# A minibinder for menaquinone-dependent protoporphyrinogen oxidase

The binder covers a helix rich in leucine and lysine, plus neighbouring loops, on menaquinone-dependent protoporphyrinogen oxidase from Micrococcaceae. All structures and binding outcomes here are computed, not measured.

Target sequence: MTTLIVTASHHGSTREIAERVAEVLRTTQQVETVVEDVAGSAAWLDTADAVIVAAPVYGGKLEKSAKAFLDSRRAELARKSLVILYSGAAPLPDRRLAEQLATYGAREVRYVRGALVEERLSGLEKLKITLVKGQYGDFRDWNAIEHWAKGLGGHGVS

Starting binder, 64 residues: DEYVRPFTPEYEREMREAFREGLRREVEKEGLSPEEVREEEEEFDEFVEYLRRNGGKFPRNSVI

Computed backbone of the complex, before any changes:
Amino acid sequence: MTTLIVTASHHGSTREIAERVAEVLRTTQQVETVVEDVAGSAAWLDTADAVIVAAPVYGGKLEKSAKAFLDSRRAELARKSLVILYSGAAPLPDRRLAEQLATYGAREVRYVRGALVEERLSGLEKLKITLVKGQYGDFRDWNAIEHWAKGLGGHGVS
Amino acid sequence: DEYVRPFTPEYEREMREAFREGLRREVEKEGLSPEEVREEEEEFDEFVEYLRRNGGKFPRNSVI
Repeated sequence: MTTLIVTASHHGSTREIAERVAEVLRTTQQVETVVEDVAGSAAWLDTADAVIVAAPVYGGKLEKSAKAFLDSRRAELARKSLVILYSGAAPLPDRRLAEQLATYGAREVRYVRGALVEERLSGLEKLKITLVKGQYGDFRDWNAIEHWAKGLGGHGVS
Repeated sequence: DEYVRPFTPEYEREMREAFREGLRREVEKEGLSPEEVREEEEEFDEFVEYLRRNGGKFPRNSVI
């Protein structure tokens, strides 16, 4: 059994979440896990039994390459175990986006808070944060992320 | 905590003016292609529409 985690490469913080989830799956559940950007994911998709899409959200929208991946690979993903993990700076997920993500046939759609790290953002990204008086910070709850990931691989254990 | 600023024509004008200046700087700094510029413009339009839809009232960081 191989799990593929497909991550959008923007912002770094979502990639870090994906890598922590992969580490939990490898160490606590002995699941072979590969983390790849959307661009590199095709090489692994055919052989993966499970796929986790891990992507950031902005303004109620999933990052565009992750959205395109879900749309263009819908038939392939329907034949696999799909989880959508999405991450944003907001304390709560956007309900409209959650409803949209539910249409891909994922067995779970999970929101986790990410991080807004000023040093990692483009000038335009910083501008948007200034315009809405956003707050930089690392909002990730690593214990909650790890606890959740331990539950993902459970079907091999019972 | 909550961010509240009514979505007014003045607020939109401020945002669009700031975006135009920021985009000019990003083009000079990063060398954006015309297609990349159009993409940034489209994404900014969608960002403004999201703010307008919520009337300028939302949990802090909910739009970023």

Each round edits the reference, meaning the best design so far. Residues belong to the binder unless marked as the target's.

## Helix 2 and strand 1

Round 1. Can p.Tyr3Glu, p.Glu40Arg and p.Glu43Asp together out-bind the reference? Tyr3 rests on target Val132 and Lys133, Glu40 meets target Leu124, and Glu43 pairs with target Lys64.

Prediction: No, the variant falls short. Arg40 keeps its contact and Asp43 switches to target Lys128, while Glu3 only grazes target Lys133. Lost aromatic packing may contribute.

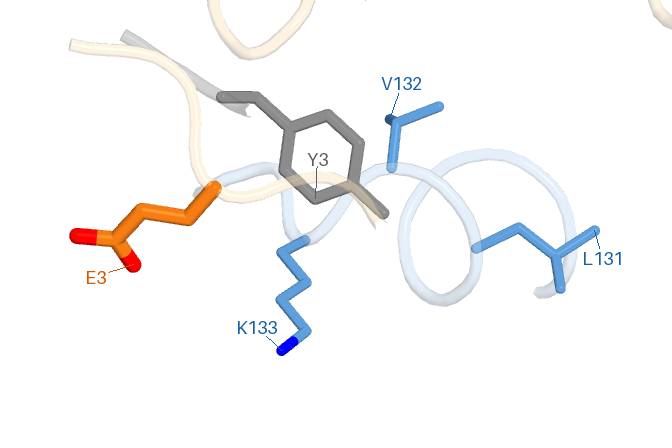
p.Tyr3Glu near target Val132 and Lys133, with the old side chain gray, the new one orange and target residues blue. The close-ups each come from a single predicted structure, whose polar contacts are dashed; only those that persist from model to model count as bonds in the text.

Round 2. Should I prioritize p.Glu40Leu, p.Phe44Val and p.Tyr50His? Glu40 touches target Leu124, Phe44 meets target Leu131, and Tyr50 covers target Gly59 and Gly60 while hydrogen-bonding to target Asp94.

Prediction: No, binding falls sharply. Leu40 stays in contact, but Val44 and His50 disengage, suggesting that smaller side chains cover these surfaces poorly.

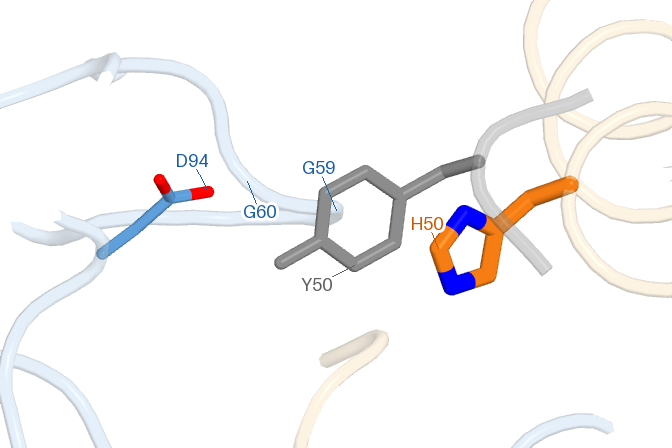
p.Tyr50His beside target Gly59, Gly60 and Asp94.

Round 3. Is there any binding penalty from p.Phe47Trp? Phe47 lies against target Lys128.

Prediction: Yes, a penalty. Trp47 additionally reaches target Tyr58, Ile129 and Val132, but polar links to target Lys61, Lys64 and Asp94 disappear. In this setting, the larger ring may shift helix 2.

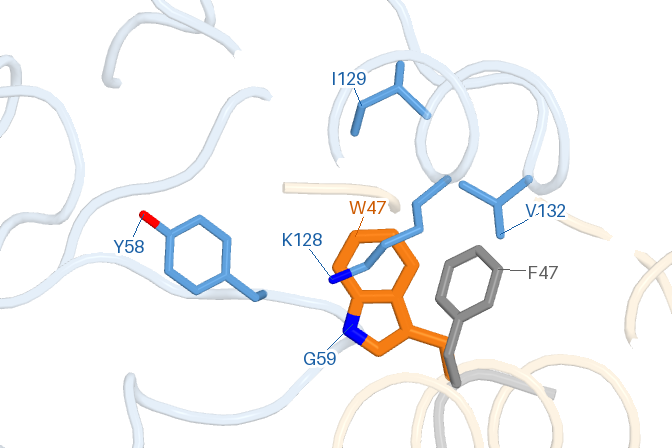
p.Phe47Trp among target Tyr58, Lys128, Ile129 and Val132.

## The C-terminal loop and the helices

Round 4. Is binding gained or reduced with p.Ser62Leu? Ser62 just brushes target Ala90.

Prediction: Reduced. Leu62 finds no lasting partner, and so small a contact change does not explain the loss.

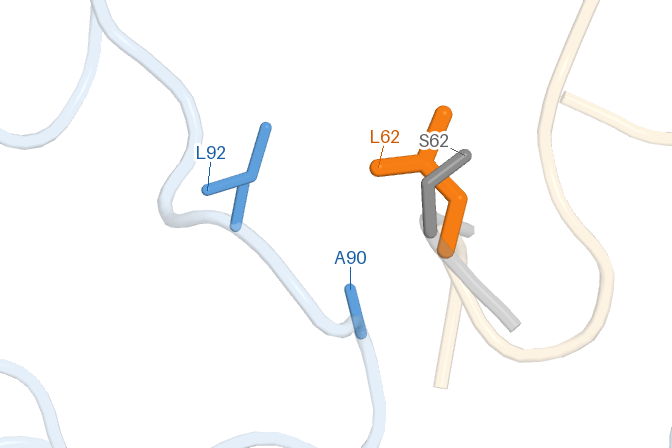
p.Ser62Leu near target Ala90 and Leu92.

Round 5. Do p.Glu40Leu, p.Glu43Gln, p.Leu51Phe and p.Asn61Tyr make a stronger or weaker binder? The first three sites contact target Leu124, Lys64 and Val132, respectively. Asn61 touches target Ala89 and hydrogen-bonds to the backbone of target Gln135.

Prediction: Much weaker. Tyr61 spreads onto target Pro91 and Phe139 and bonds to target Gln135, but the backbone bond goes, as does the Glu43 salt bridge. Those losses may outweigh the added packing.

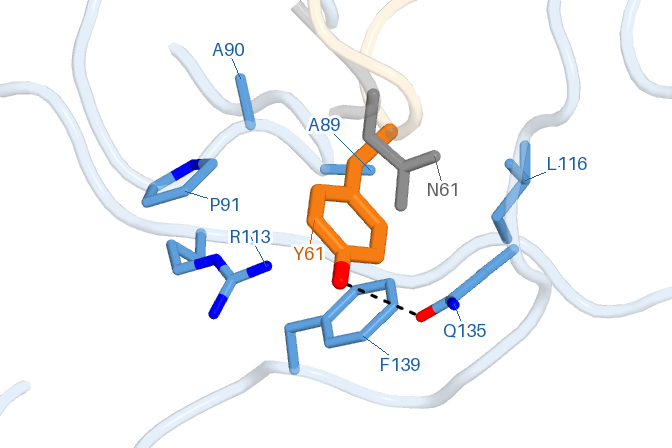
p.Asn61Tyr among target Ala89, Pro91, Gln135 and Phe139.

Round 6. Do p.Glu26Tyr, p.Phe47Gln and p.Arg53Lys damage binding? The original residues touch target Leu124, Lys128 and Arg96, respectively, the last pair sharing a positive charge.

Prediction: They do, severely. The binder cannot be placed reliably, so its contacts are unknown. Losing the ring at position 47 is one possible cause.

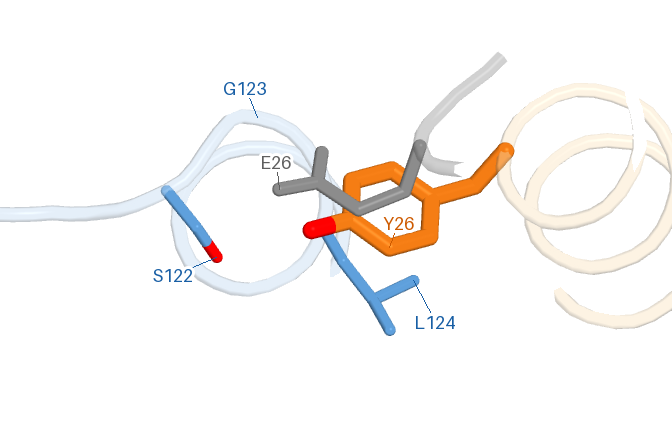
p.Glu26Tyr near target Ser122, Gly123 and Leu124.

Round 7. Can p.Tyr50Phe, p.Arg60Pro and p.Asn61Gln out-bind the reference? Tyr50 hydrogen-bonds to target Asp94, while Arg60 and Asn61 bond to the backbones of target Lys133 and Gln135.

Prediction: No, they fall short. Gln61 preserves its contacts and Phe50 still covers the target glycines, but positions 50 and 60 lose their hydrogen bonds. No single edit can be blamed.

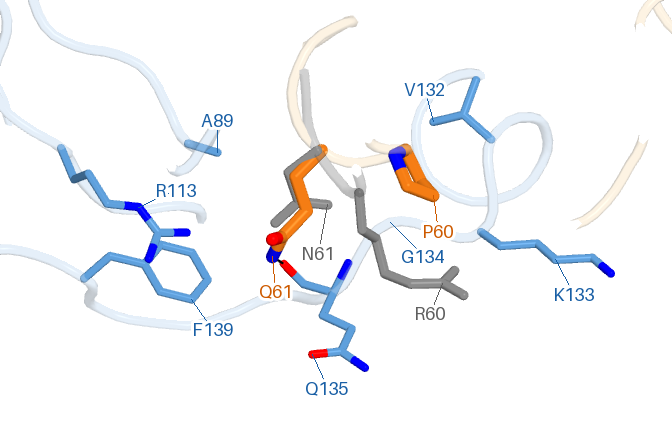
p.Asn61Gln and p.Arg60Pro beside target Ala89, Lys133 and Gln135.

## The face against the target helix

Round 8. Should I prioritize p.Gly22Phe, p.Phe47Trp and p.Tyr50Phe? Gly22 scarcely reaches target Leu124 and Leu127, Phe47 meets target Lys128, and Tyr50 contacts target Gly59, Gly60 and Asp94.

Prediction: Yes, binding rises, and all three edits enter the reference. Phe22 covers target Gly123, Leu124 and Leu127, Trp47 spans target Lys128, Leu131 and Val132, and Phe50 stays on the glycines. Since p.Phe47Trp alone is unfavorable, burying the leucines under Phe22 is a plausible, unproven explanation.

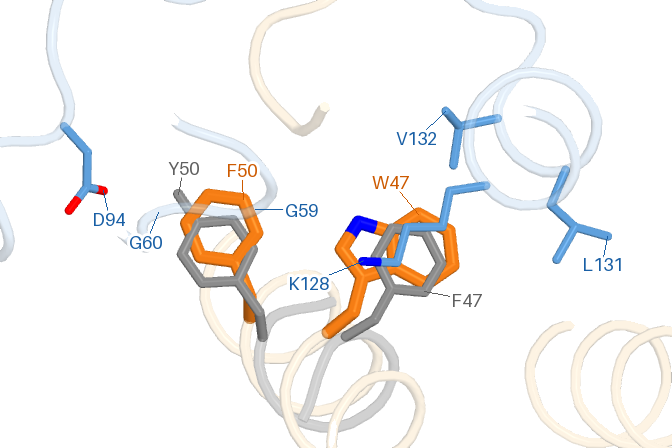
p.Tyr50Phe and p.Phe47Trp with target Gly59, Gly60, Lys128 and Val132.

Round 9. Is there any penalty from p.Tyr11Leu, p.Phe22Ala, p.Trp47Phe and p.Pro59Arg? Tyr11 bonds to the backbone of target Leu131, Phe22 and Trp47 cover the target helix, and Pro59 meets target Pro91.

Prediction: Yes, a large one. Leu11 and Arg59 disengage, Ala22 only skims the leucines, and Phe47 misses target Leu131. Reduced hydrophobic burial probably contributes.

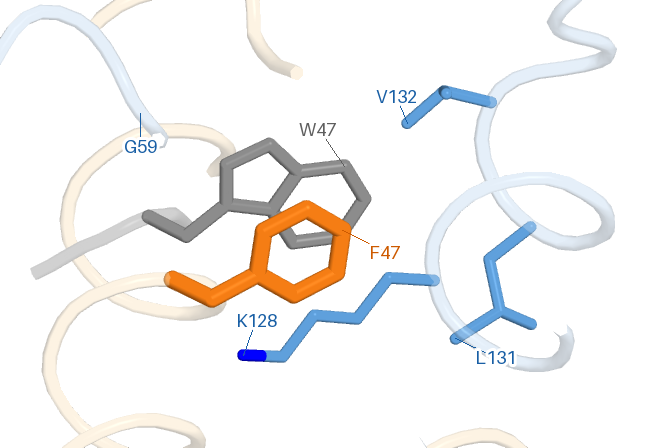
p.Trp47Phe beside target Lys128, Leu131 and Val132.

Round 10. Is binding gained or reduced with p.Glu40Arg, p.Glu42Arg, p.Glu43Asp and p.Asn54Gln? Glu40 grazes target Leu124, which Glu43 touches while pairing with target Lys61 and Lys128. Glu42 and Asn54 lack stable contacts.

Prediction: Gained, and all four edits are carried forward. Arg40 and Asp43 lie against target Leu124, Asp43 pairs with target Lys128, Gln54 brushes target Asp94, and Arg42 stays free. Arginine's long stem may improve packing, although the same edits at 40 and 43 accompany a loss in round 1.

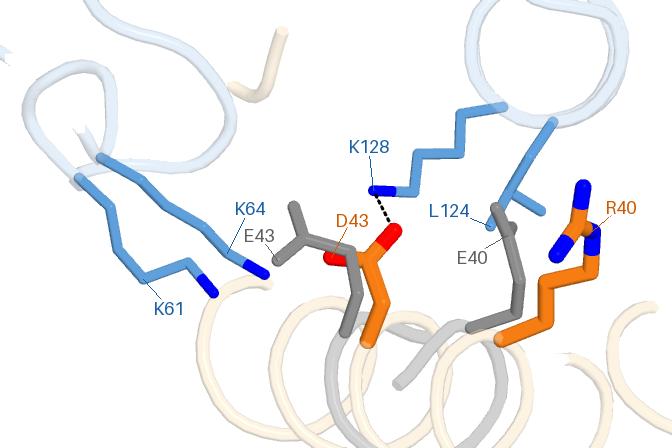
p.Glu43Asp and p.Glu40Arg near target Lys61, Leu124 and Lys128.

Round 11. Do p.Met15Tyr, p.Trp47Tyr and p.Asn61His give a stronger or weaker binder? Met15 and Trp47 share target Leu131, and Asn61 holds target Ala89 and Gln135.

Prediction: Much weaker. Tyr15 keeps its contact, but Tyr47 leaves target Leu131 and Val132, and His61 touches target Gln135 and Phe139 without the backbone bond. Both packing and bonding geometry may suffer.

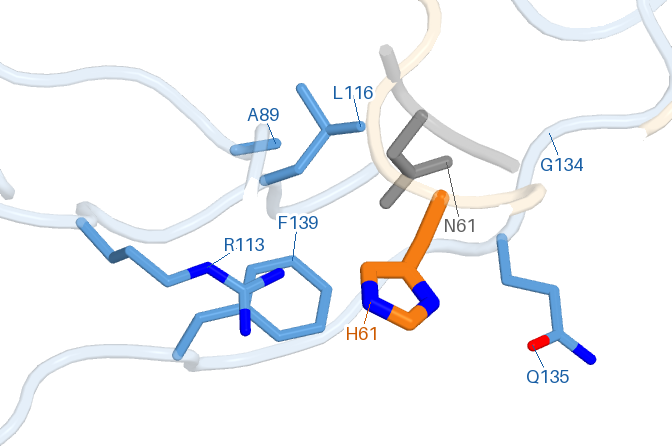
p.Asn61His among target Ala89, Gln135 and Phe139.

Round 12. Do p.Val4Ile, p.Tyr11Leu, p.Arg40Glu and p.Trp47Phe damage binding? Val4 touches target Val132, Arg40 meets target Leu124, and Tyr11 and Trp47 contact target Leu131.

Prediction: They do; binding suffers. Ile4 keeps its contact, Glu40 loosens, and neither Leu11 nor Phe47 holds target Leu131. Thinner coverage of the target helix is a likely reason.

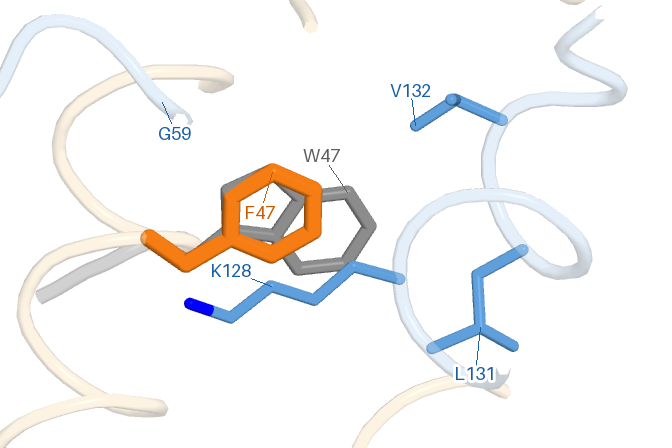
p.Trp47Phe with target Gly59, Lys128, Leu131 and Val132.

## The loop and its neighbours

Round 13. Can p.Val4Ile, p.Met15His, p.Asp43Asn and p.Arg60Lys out-bind the reference? The original residues engage target Val132, Leu131, Lys128 and Lys133, respectively.

Prediction: No, they fall short. Ile4 and His15 keep their partners, Asn43 trades a salt bridge for a hydrogen bond, and Lys60 retains only target Gln135. The lost charge pairing, or polar histidine against leucine, may be responsible.

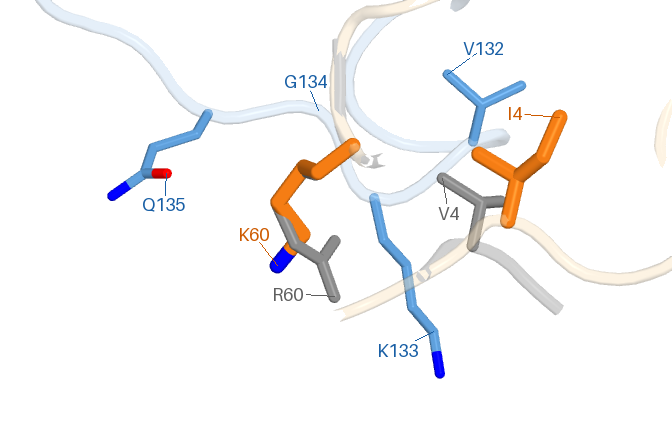
p.Arg60Lys and p.Val4Ile near target Val132, Lys133 and Gln135.

Round 14. Should I prioritize p.Val4Trp, p.Trp47Gln, p.Ser62Leu and p.Val63Phe? Val4, Trp47 and Val63 cluster on target Val132, while Ser62 skims target Ala90 and Pro91.

Prediction: No, binding falls steeply. Phe63 gains a backbone bond to target Gly59, but Trp4 disengages, Leu62 remains marginal, and Gln47 keeps only target Lys128. As in round 6, glutamine seems a poor substitute for a ring.

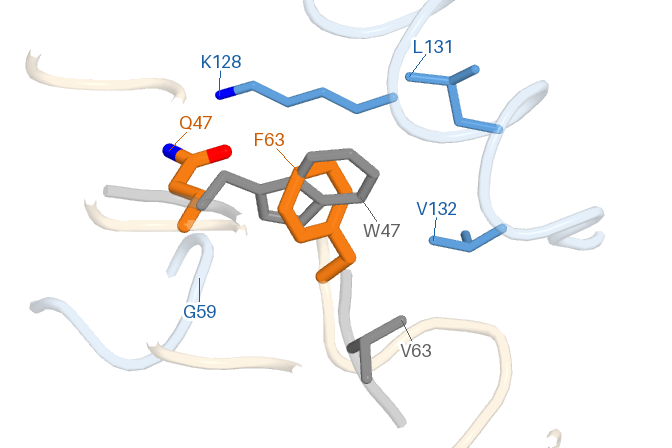
p.Trp47Gln and p.Val63Phe beside target Gly59, Lys128 and Val132.

Round 15. Is there any penalty from p.Phe22Met, p.Phe50Gln, p.Asn61Phe and p.Ser62Val? Phe22 covers target Gly123, Leu124 and Leu127, Phe50 covers target Gly59 and Gly60, Asn61 bonds to target Gln135, and Ser62 grazes target Ala90.

Prediction: Yes, a heavy one. Met22 keeps the leucines, Gln50 hardly reaches its glycines, and Val62 is free. Phe61 meets target Ala89, Pro91 and Phe139, but its side chain cannot hydrogen-bond. Losing that bond and the flat ring at 50 may both matter.

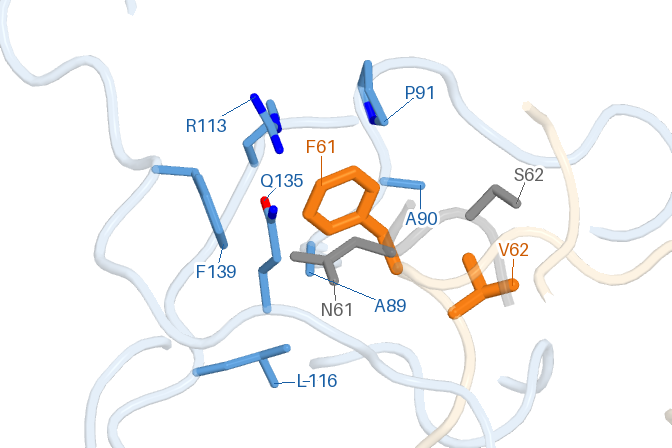
p.Asn61Phe and p.Ser62Val among target Ala89, Pro91 and Phe139.

Round 16. Is binding gained or reduced with p.Asp1Asn, p.Tyr11Leu and p.Arg60Pro? Asp1 has no stable partner, while Tyr11 and Arg60 bond to the backbones of target Leu131 and Lys133.

Prediction: Neither; it is about unchanged, and the reference stays. None of the new residues holds the target, suggesting that both bonds are dispensable here.

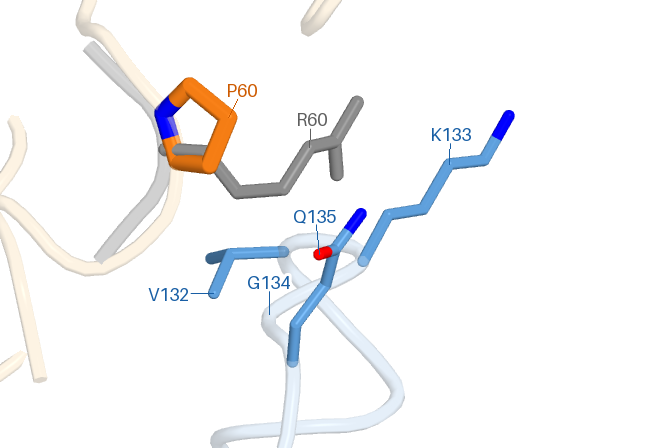
p.Arg60Pro beside target Lys133, Gly134 and Gln135.

## The N-terminus and helix 1

Round 17. Is the p.Asp1Asn variant stronger or weaker than the reference? Asp1 makes no lasting target contact.

Prediction: Neither, it is about on par and is not kept. Asn1 is equally unengaged, which probably explains the tie.

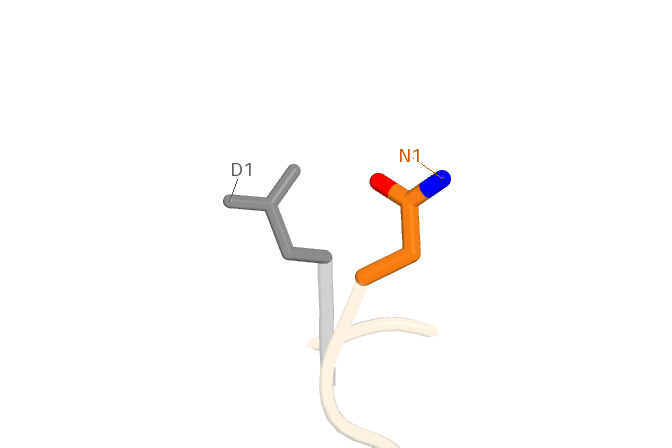
p.Asp1Asn, with no target residue close enough to draw.

Round 18. Does p.Glu30Leu damage binding? Glu30, in helix 1, has no regular target partner.

Prediction: It doesn't; binding improves, and the edit joins the reference. Leu30 also stays off the target. Elsewhere, Tyr3 and Pro59 regain packing while Val4, Arg53 and Ile64 lose some. The effect may be indirect, as the contacts do not explain it.

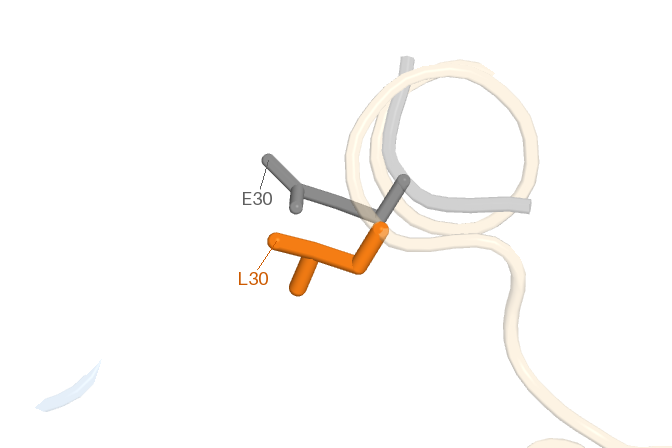
p.Glu30Leu, with no target residue within drawing range.

## The whole interface

The best design carries p.Gly22Phe, p.Glu30Leu, p.Glu40Arg, p.Glu42Arg, p.Glu43Asp, p.Phe47Trp, p.Tyr50Phe and p.Asn54Gln. It is predicted to bind far better than the start, with a confidently modelled interface.

Final binder: DEYVRPFTPEYEREMREAFREFLRREVEKLGLSPEEVRERERDFDEWVEFLRRQGGKFPRNSVI

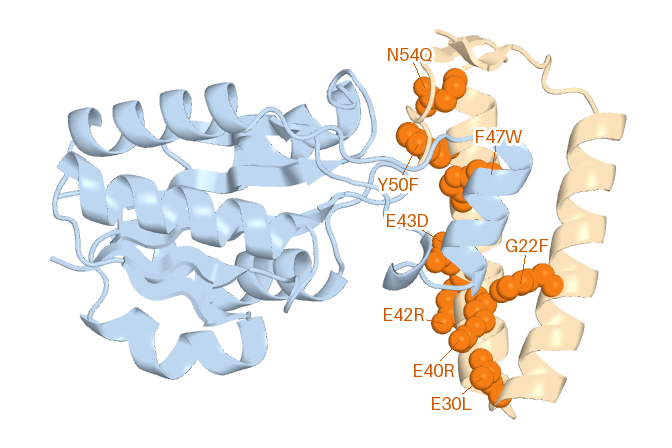
The final complex, with the target pale blue, the binder pale orange and changed side chains as orange spheres.

What does this target want from a binder? The predictions favor broad hydrophobic cover over target Leu124, Leu127, Leu131 and Val132, supplied by Phe22 and Trp47 alongside Tyr3, Met15, Phe19, Phe44 and Leu51. Trp47 depends on context: it is unfavorable alone, yet every later variant replacing it does worse. They also favor a flat aromatic ring at 50 over target Gly59 and Gly60, acidic residues at 43 and 46 facing target Lys128 and Lys61, and compact Asn61 bonding to the backbone of target Gln135. Arg40 is favored as part of a group, and Leu30 on its own.

The predictions argue against leucine at 62 and, on evidence from combined edits only, against rings at 61 or smaller or more polar replacements for the aromatics at 22, 44, 47 and 50. Extra contacts are no guarantee of better predicted binding when they displace existing ones.